The binder covers a patch of strand and loop on a DUF2147 domain-containing protein from Hymenobacter. A largely nonpolar loop projects from this patch, and the adjoining strands present two tyrosines and two arginines. The binder is a 65-residue miniprotein that meets this surface with two helices. All structures here are models, and every statement about binding is a prediction drawn from scoring the modeled interface, with nothing measured.

Target sequence: MPAPLGVWADAQGETQVEFYYCGEQLCGRIVGLKEPKDENGRPRQDVHNPDPQRRAQPCLGLVVLQHLRYNPAEGRWDEGEIYDPENGRTYSCYVRQLAADRLEVKGYIGFALVGRAQVWTRVR

Starting binder sequence: MERKEILKKEKEELEKRLKIFIMKIGLKVKKEGNSENLEEINEKLFDISVFLFGIIDKIFEKLMQ

Predicted starting complex, target first:
Amino acid sequence: MPAPLGVWADAQGETQVEFYYCGEQLCGRIVGLKEPKDENGRPRQDVHNPDPQRRAQPCLGLVVLQHLRYNPAEGRWDEGEIYDPENGRTYSCYVRQLAADRLEVKGYIGFALVGRAQVWTRVR
Amino acid sequence: MERKEILKKEKEELEKRLKIFIMKIGLKVKKEGNSENLEEINEKLFDISVFLFGIIDKIFEKLMQ
Repeated sequence: MPAPLGVWADAQGETQVEFYYCGEQLCGRIVGLKEPKDENGRPRQDVHNPDPQRRAQPCLGLVVLQHLRYNPAEGRWDEGEIYDPENGRTYSCYVRQLAADRLEVKGYIGFALVGRAQVWTRVR
Repeated sequence: MERKEILKKEKEELEKRLKIFIMKIGLKVKKEGNSENLEEINEKLFDISVFLFGIIDKIFEKLMQ
């Protein structure tokens, strides 16, 4: 099975994301945060969201990866989007499993050329 | 048309143009650059782009109040 199901931590250990099937696509939602509370002791909220009506929603449970489709030619989940709640921006992305416990996640602009890849590590 | 709606459309057009410019730089670096450092250069270009979009956000936030 090529899908990297389960829970993965980002490179900095700040966020844990659970990957799951959403139809034939791969989606990811936040299931853990290193700092789950803001400065006022409240659950961290999606305060930079471009839609003002969504800014009060919690970051925990937020779907941050969507539209990923398996590309057998490249051996990866491709043409996806990754949302960064720290700045409210969405980037194109691909996801490729490197090993049982290592996942390459690349966010990019336009083509995959201009982007930054990170290695996420399996939590469970 | 309200001033805020006009500013929102101008922000979106600026962001679109910046994205296109960044992609053109990335393609030029790929065609003419040193292959040894290509990945690092494109990562820095991405990081610069994220920074620039952040500045645009702050500018338009102040303009919109």

Target residues I109, G110, F111, L113, V114 and G115 lie in the loop, while R89, Y91, G107, Y108, R116 and A117 lie in strands. Binder helix 1 rests mainly against the loop, and helix 2 runs from L113 and R116 across to R89. All mutations are in the binder, and residues numbered above 65 belong to the target. Each variant is built on and compared with the parent sequence, the best design up to that point.

E43A shortens a helix 2 glutamate that lies against target R116 and forms a salt bridge with it. Computed binding goes up, and the variant becomes the parent sequence. A43 still touches R116, while binder E40 gains a salt bridge to it and D47 packs against it. The small, helix-favoring alanine probably lets the arginine settle between the remaining acids.

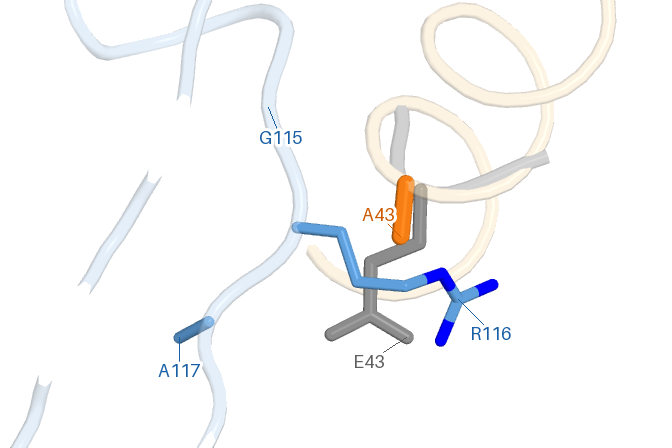
E43A beside target G115, R116 and A117, with the old side chain gray, the new one orange and target residues blue, as in all close-ups. Only one of the repeated predictions is pictured each time, with dashes for its possible hydrogen bonds; only those that persist from model to model count as bonds in the text.

K44H/F46W alters a lysine that grazes target R116 and a phenylalanine that contacts Y91, G107, Y108, I109, V114, G115 and R116. The pair is inferior by the score and is dropped. W46 reaches the same residues and H44 remains peripheral, but the E40 salt bridge and D47 packing at R116 are lost. The larger ring may disturb that arginine, although the two mutations are not separated.

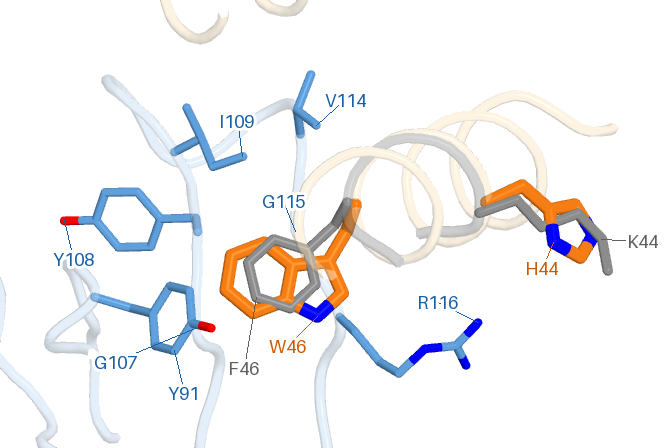
K44H/F46W with target Y91, G107 to I109 and V114 to R116.

I22R places arginine on helix 1, where isoleucine makes slight contact with target V114. Computed binding goes down sharply, and the parent sequence stays. The variant cannot be placed on the target with confidence, so its contacts are unknown. A long, charged side chain is plausibly hard to accommodate beside the nonpolar loop.

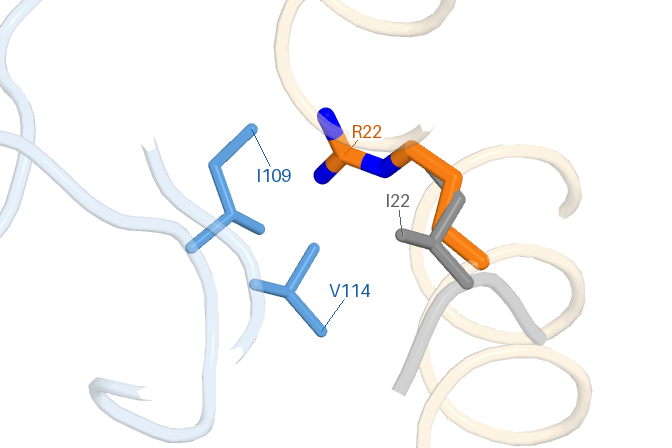
I22R near target I109 and V114.

K19I/S49Q changes a helix 1 lysine resting on target I109 and a helix 2 serine that only brushes the same residue. This variant is superior by the score, and both mutations are carried forward. I19 covers I109, G110 and F111, while Q49 lies against I109 and hydrogen bonds to its backbone. Binder I22 gains contact with V114, and F53 with I109. M23 leaves G110, and R89 loses both its salt bridge with E15 and the nearby like charge of K11. Nonpolar cover and a backbone hydrogen bond likely suit the loop, but the credit belongs to the pair.

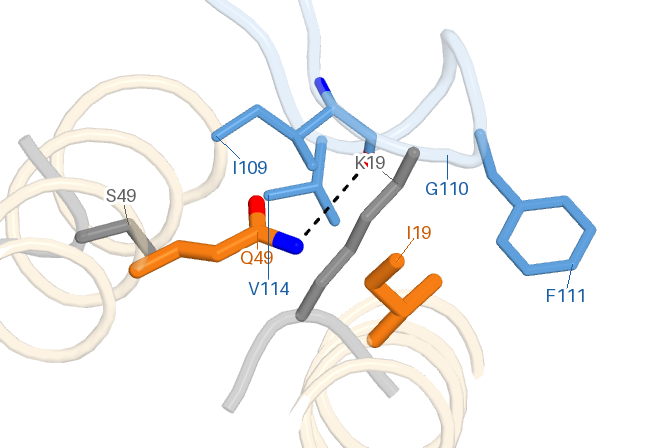
K19I/S49Q against target I109, G110, F111 and V114.

G54I/D57P acts near target R89, which the glycine scarcely reaches and the aspartate holds in a salt bridge. Computed binding goes down, so neither mutation is kept. I54 packs against R89, while P57 has no stable target contact. Added bulk, the lost charge pair or proline in a helix could each contribute, and this variant cannot distinguish them.

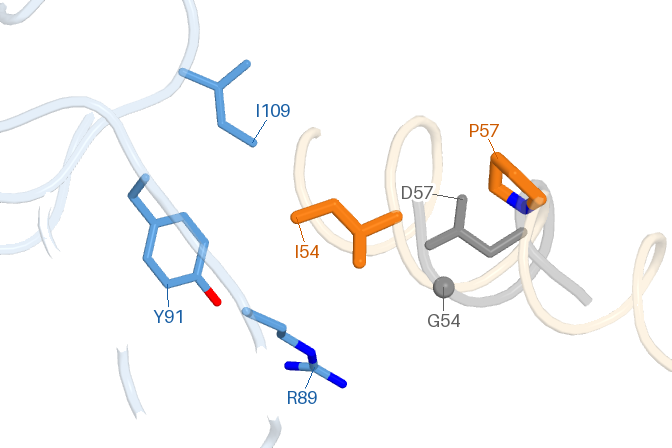
G54I/D57P with target R89, Y91 and I109.

N42F/Q49N replaces an asparagine lightly touching target L113, V114 and G115, and shortens the glutamine bonded to the I109 backbone. By the score the result is inferior, and it is set aside. F42 meets L113, and N49 touches I109 without the hydrogen bond. I19 loses F111, F53 loses I109, I22 shifts from V114 to I109, and K11 and E15 return to R89. The shorter amide may fail to reach the backbone, though an effect of F42 cannot be excluded.

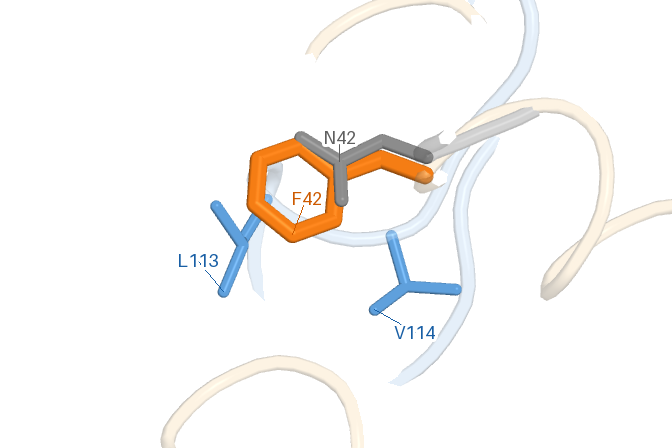
The N42F mutation of this variant beside target L113 and V114.

E40D shortens a helix 2 acid that, in the current parent sequence, is only marginally in contact with target R116. Computed binding is essentially unchanged, and glutamate stays. D40 makes no lasting target contact, which suggests that this edge interaction contributes little here.

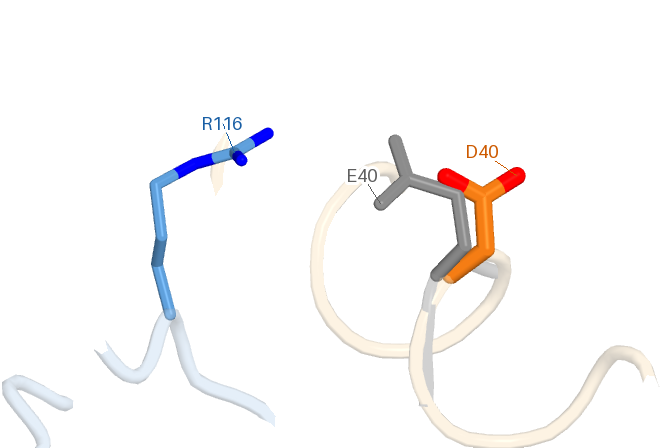
E40D near target R116.

K30A/D47E trims a helix 1 lysine that skims target L113 and lengthens the aspartate paired with R116. The combination scores as inferior and is not retained. A30 is clear of the target, and E47 keeps the salt bridge, but A43 no longer packs on R116. The longer acid may reposition the arginine, although K30A could share the cost.

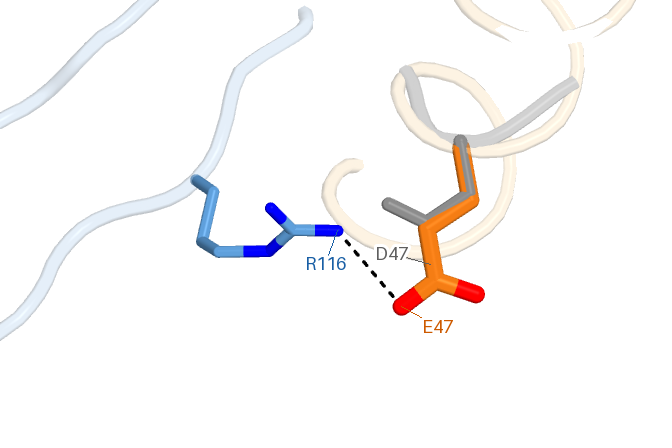
The D47E mutation of this variant with target R116.

L45F/F46V enlarges a leucine at the edge of target V114 and shrinks the phenylalanine seated between Y91 and the loop. Computed binding goes down by a large margin, and the pair is discarded. No reliable binding pose emerges. Removing the central ring is a plausible cause, but crowding by F45 is also possible.

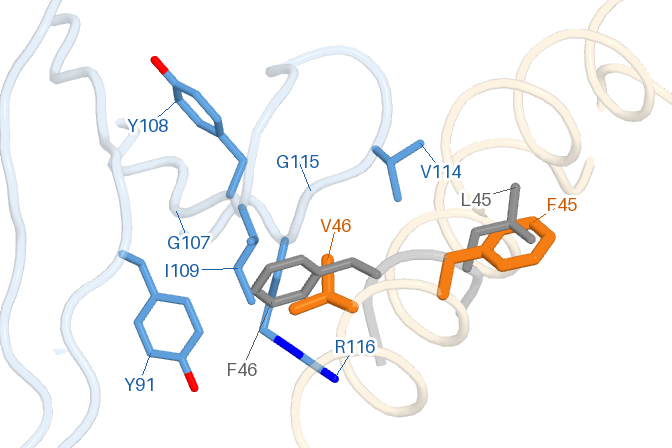
L45F/F46V with target Y91, G107 to I109 and V114 to R116.

K30S puts a small polar residue in place of the lysine at the fringe of target L113. The score is about level, leaving the parent sequence as it is. Serine makes similarly faint contact, so the lysine's length and charge appear dispensable.

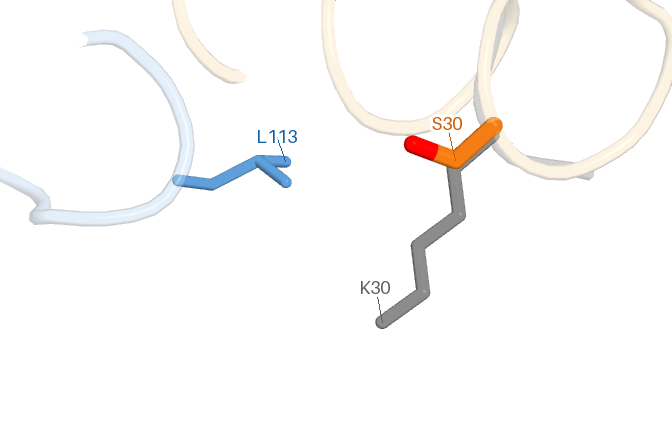
K30S beside target L113.

F53L exchanges a helix 2 ring lying on target I109 for an aliphatic side chain. Computed binding holds roughly steady, and the mutation is not adopted. L53 still covers I109, although Q49 loses its packing there. A nonpolar side chain seems sufficient at this position, aromatic or not.

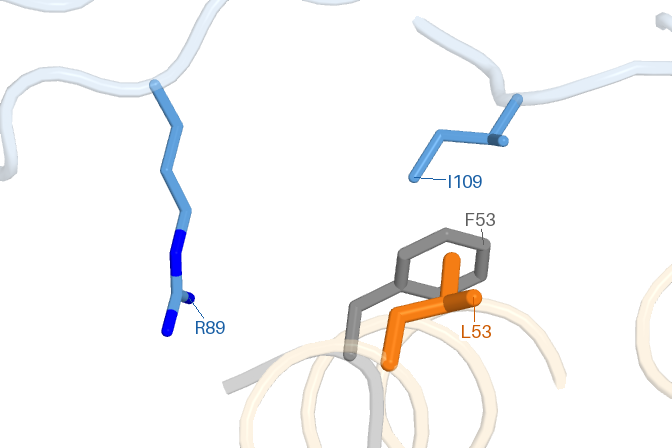
F53L with target R89 and I109.

F46V, now on its own, shrinks the residue that spans target Y91, G107 to I109 and V114 to R116. The variant is far inferior by the score, and phenylalanine stays. Again the model finds no dependable pose, so F46V is enough to produce a loss like that of L45F/F46V. Valine is probably too short to fill the site, and its branching also suits a helix poorly.

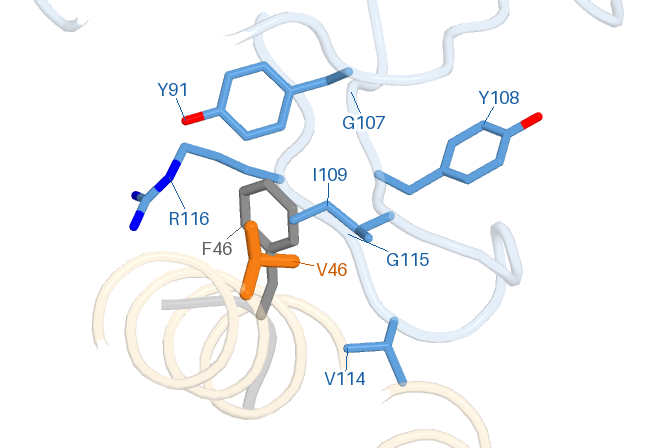
F46V among target Y91, G107 to I109 and V114 to R116.

D47Y substitutes tyrosine for the aspartate that forms a salt bridge with target R116. Computed binding goes down, and the variant is dropped. Y47 lies against R116 and hydrogen bonds to it, while A43 loses its contact. A bulky neutral partner apparently cannot replace the compact charged one.

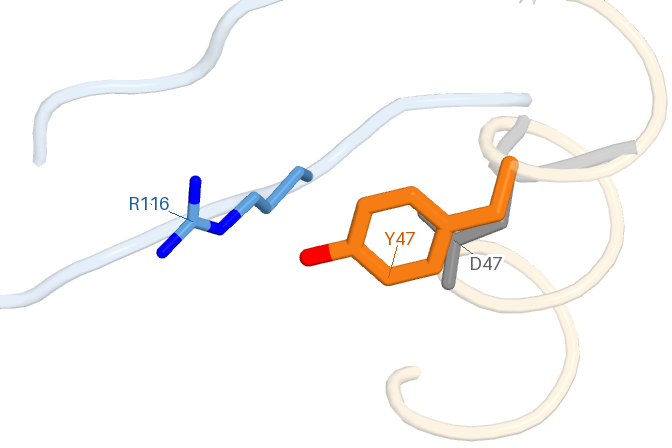
D47Y beside target R116.

D57P, this time without G54I, replaces the aspartate paired with target R89. The score shows little change, and the parent sequence stands. P57 has no persistent target contact, but the backbone of binder V50 gains a hydrogen bond to R89. The salt bridge thus seems dispensable or compensated, and the earlier loss points to G54I, alone or combined with the proline.

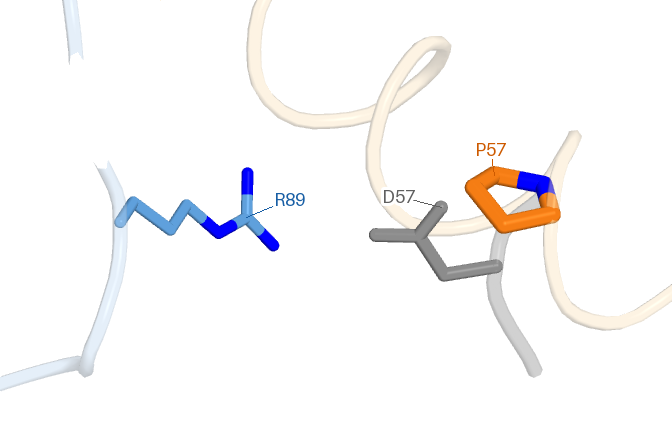
D57P near target R89.

V50E introduces an acid where a helix 2 valine sits against target R89 and Y91. The variant proves inferior by the score and is not kept. E50 retains both contacts and adds a salt bridge to R89 and a hydrogen bond to Y91, but F46 loses G107 and A43 loses R116. The new bonds may not repay the cost of partly burying a charge and shifting the helix.

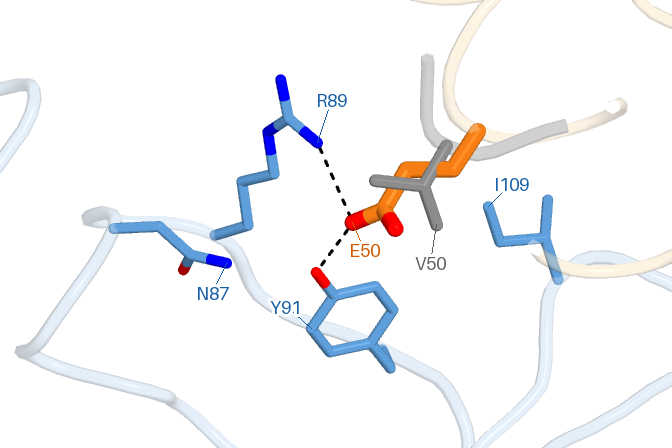
V50E with target N87, R89, Y91 and I109.

D47I puts a branched nonpolar residue in place of the acid facing target R116. Computed binding goes down, so aspartate remains. I47 makes no steady target contact, and although N42 gains packing on V114, A43 loses R116. Every variant altering position 47 loses that A43 contact, suggesting that aspartate's size as well as its charge helps position the arginine.

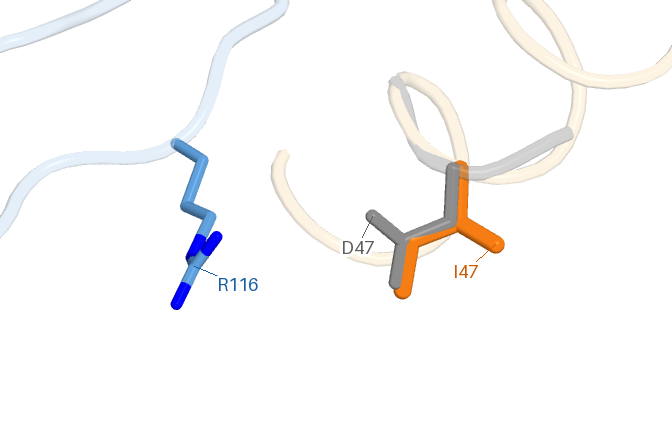
D47I near target R116.

N42L replaces the helix 2 asparagine that lightly touches target L113, V114 and G115. Computed binding goes up, and this variant becomes the parent sequence. L42 packs against L113, probably offering a better nonpolar match than the amide. F42 made the same contact, but its pairing with Q49N prevents a direct comparison.

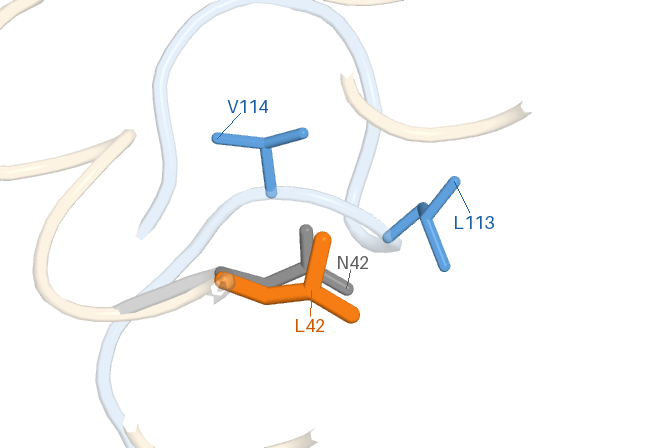
N42L beside target L113 and V114.

Q49M replaces the glutamine that rests on target I109 and bonds to its backbone with a nonpolar residue of similar length. By the score it is inferior, and glutamine is retained. M49 contacts Y91 and I109 but makes no hydrogen bond. I19 loses I109, G110 and F111, while I22 meets I109 and K11 and E15 approach R89. The resemblance to N42F/Q49N suggests that the hydrogen bond keeps the loop aligned with helix 1.

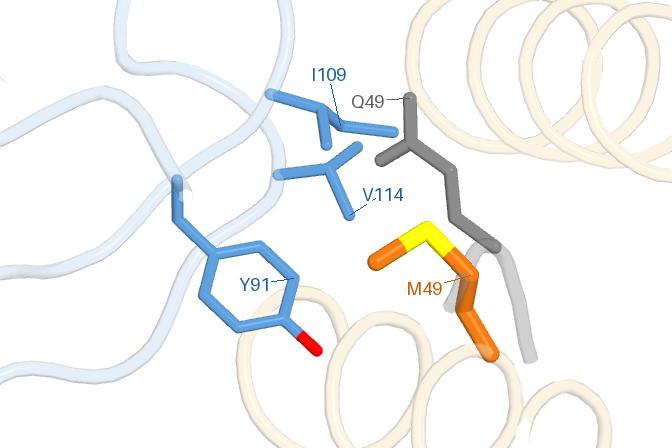
Q49M with target Y91, I109 and V114.

K44E/Q49M combines that substitution at target I109 with a charge reversal at the lysine bordering R116. Computed binding goes down, and the parent sequence is kept. E44 only grazes R116, M49 touches I109 without a hydrogen bond, and I19 again loses the loop. The added acid does not rescue Q49M, probably because it lies too far out to pair with the arginine.

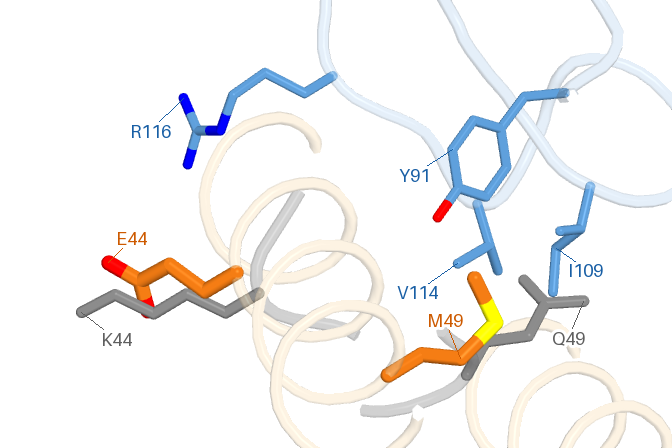
K44E/Q49M with target Y91, I109, V114 and R116.

The best design overall carries K19I/N42L/E43A/S49Q. It is far superior to the starting binder by the score, and its interface is predicted with confidence.

Final binder sequence: MERKEILKKEKEELEKRLIIFIMKIGLKVKKEGNSENLEEILAKLFDIQVFLFGIIDKIFEKLMQ

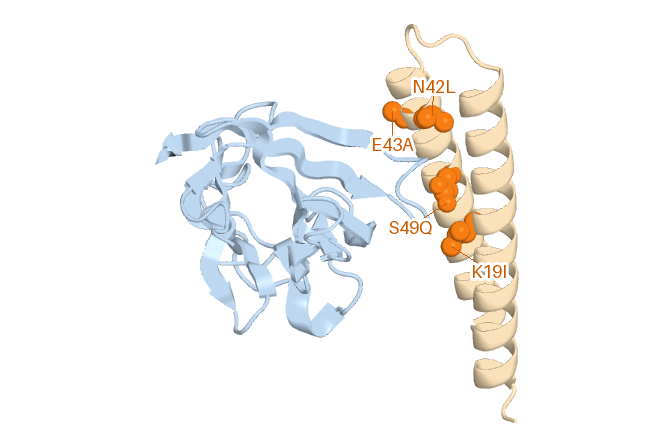
The final complex, with the target pale blue, the binder pale orange and side chains that differ from the start as orange spheres.

The predictions favor a binder anchored by phenylalanine at position 46, between target Y91 and the base of the loop. Around it they favor nonpolar cover: I19 over I109, G110 and F111, I22 on V114, L42 on L113, valine at 50 on R89 and Y91, and phenylalanine or leucine at 53 on I109. Binder M23, L27 and L45 complete this surface in the model, though none is tested alone. The preferred polar contacts are specific, with glutamine at 49 reaching the I109 backbone and aspartate at 47 pairing with R116 beside a small alanine at 43. Positions 30, 40 and 57 tolerate the single substitutions tried.

The predictions most strongly disfavor valine at 46 and arginine at 22. They also weigh against an acid at 50, replacement of D47 and loss of the backbone hydrogen bond at 49. Additional bonds to the target's arginines are not expected to help if they disturb the packing around them.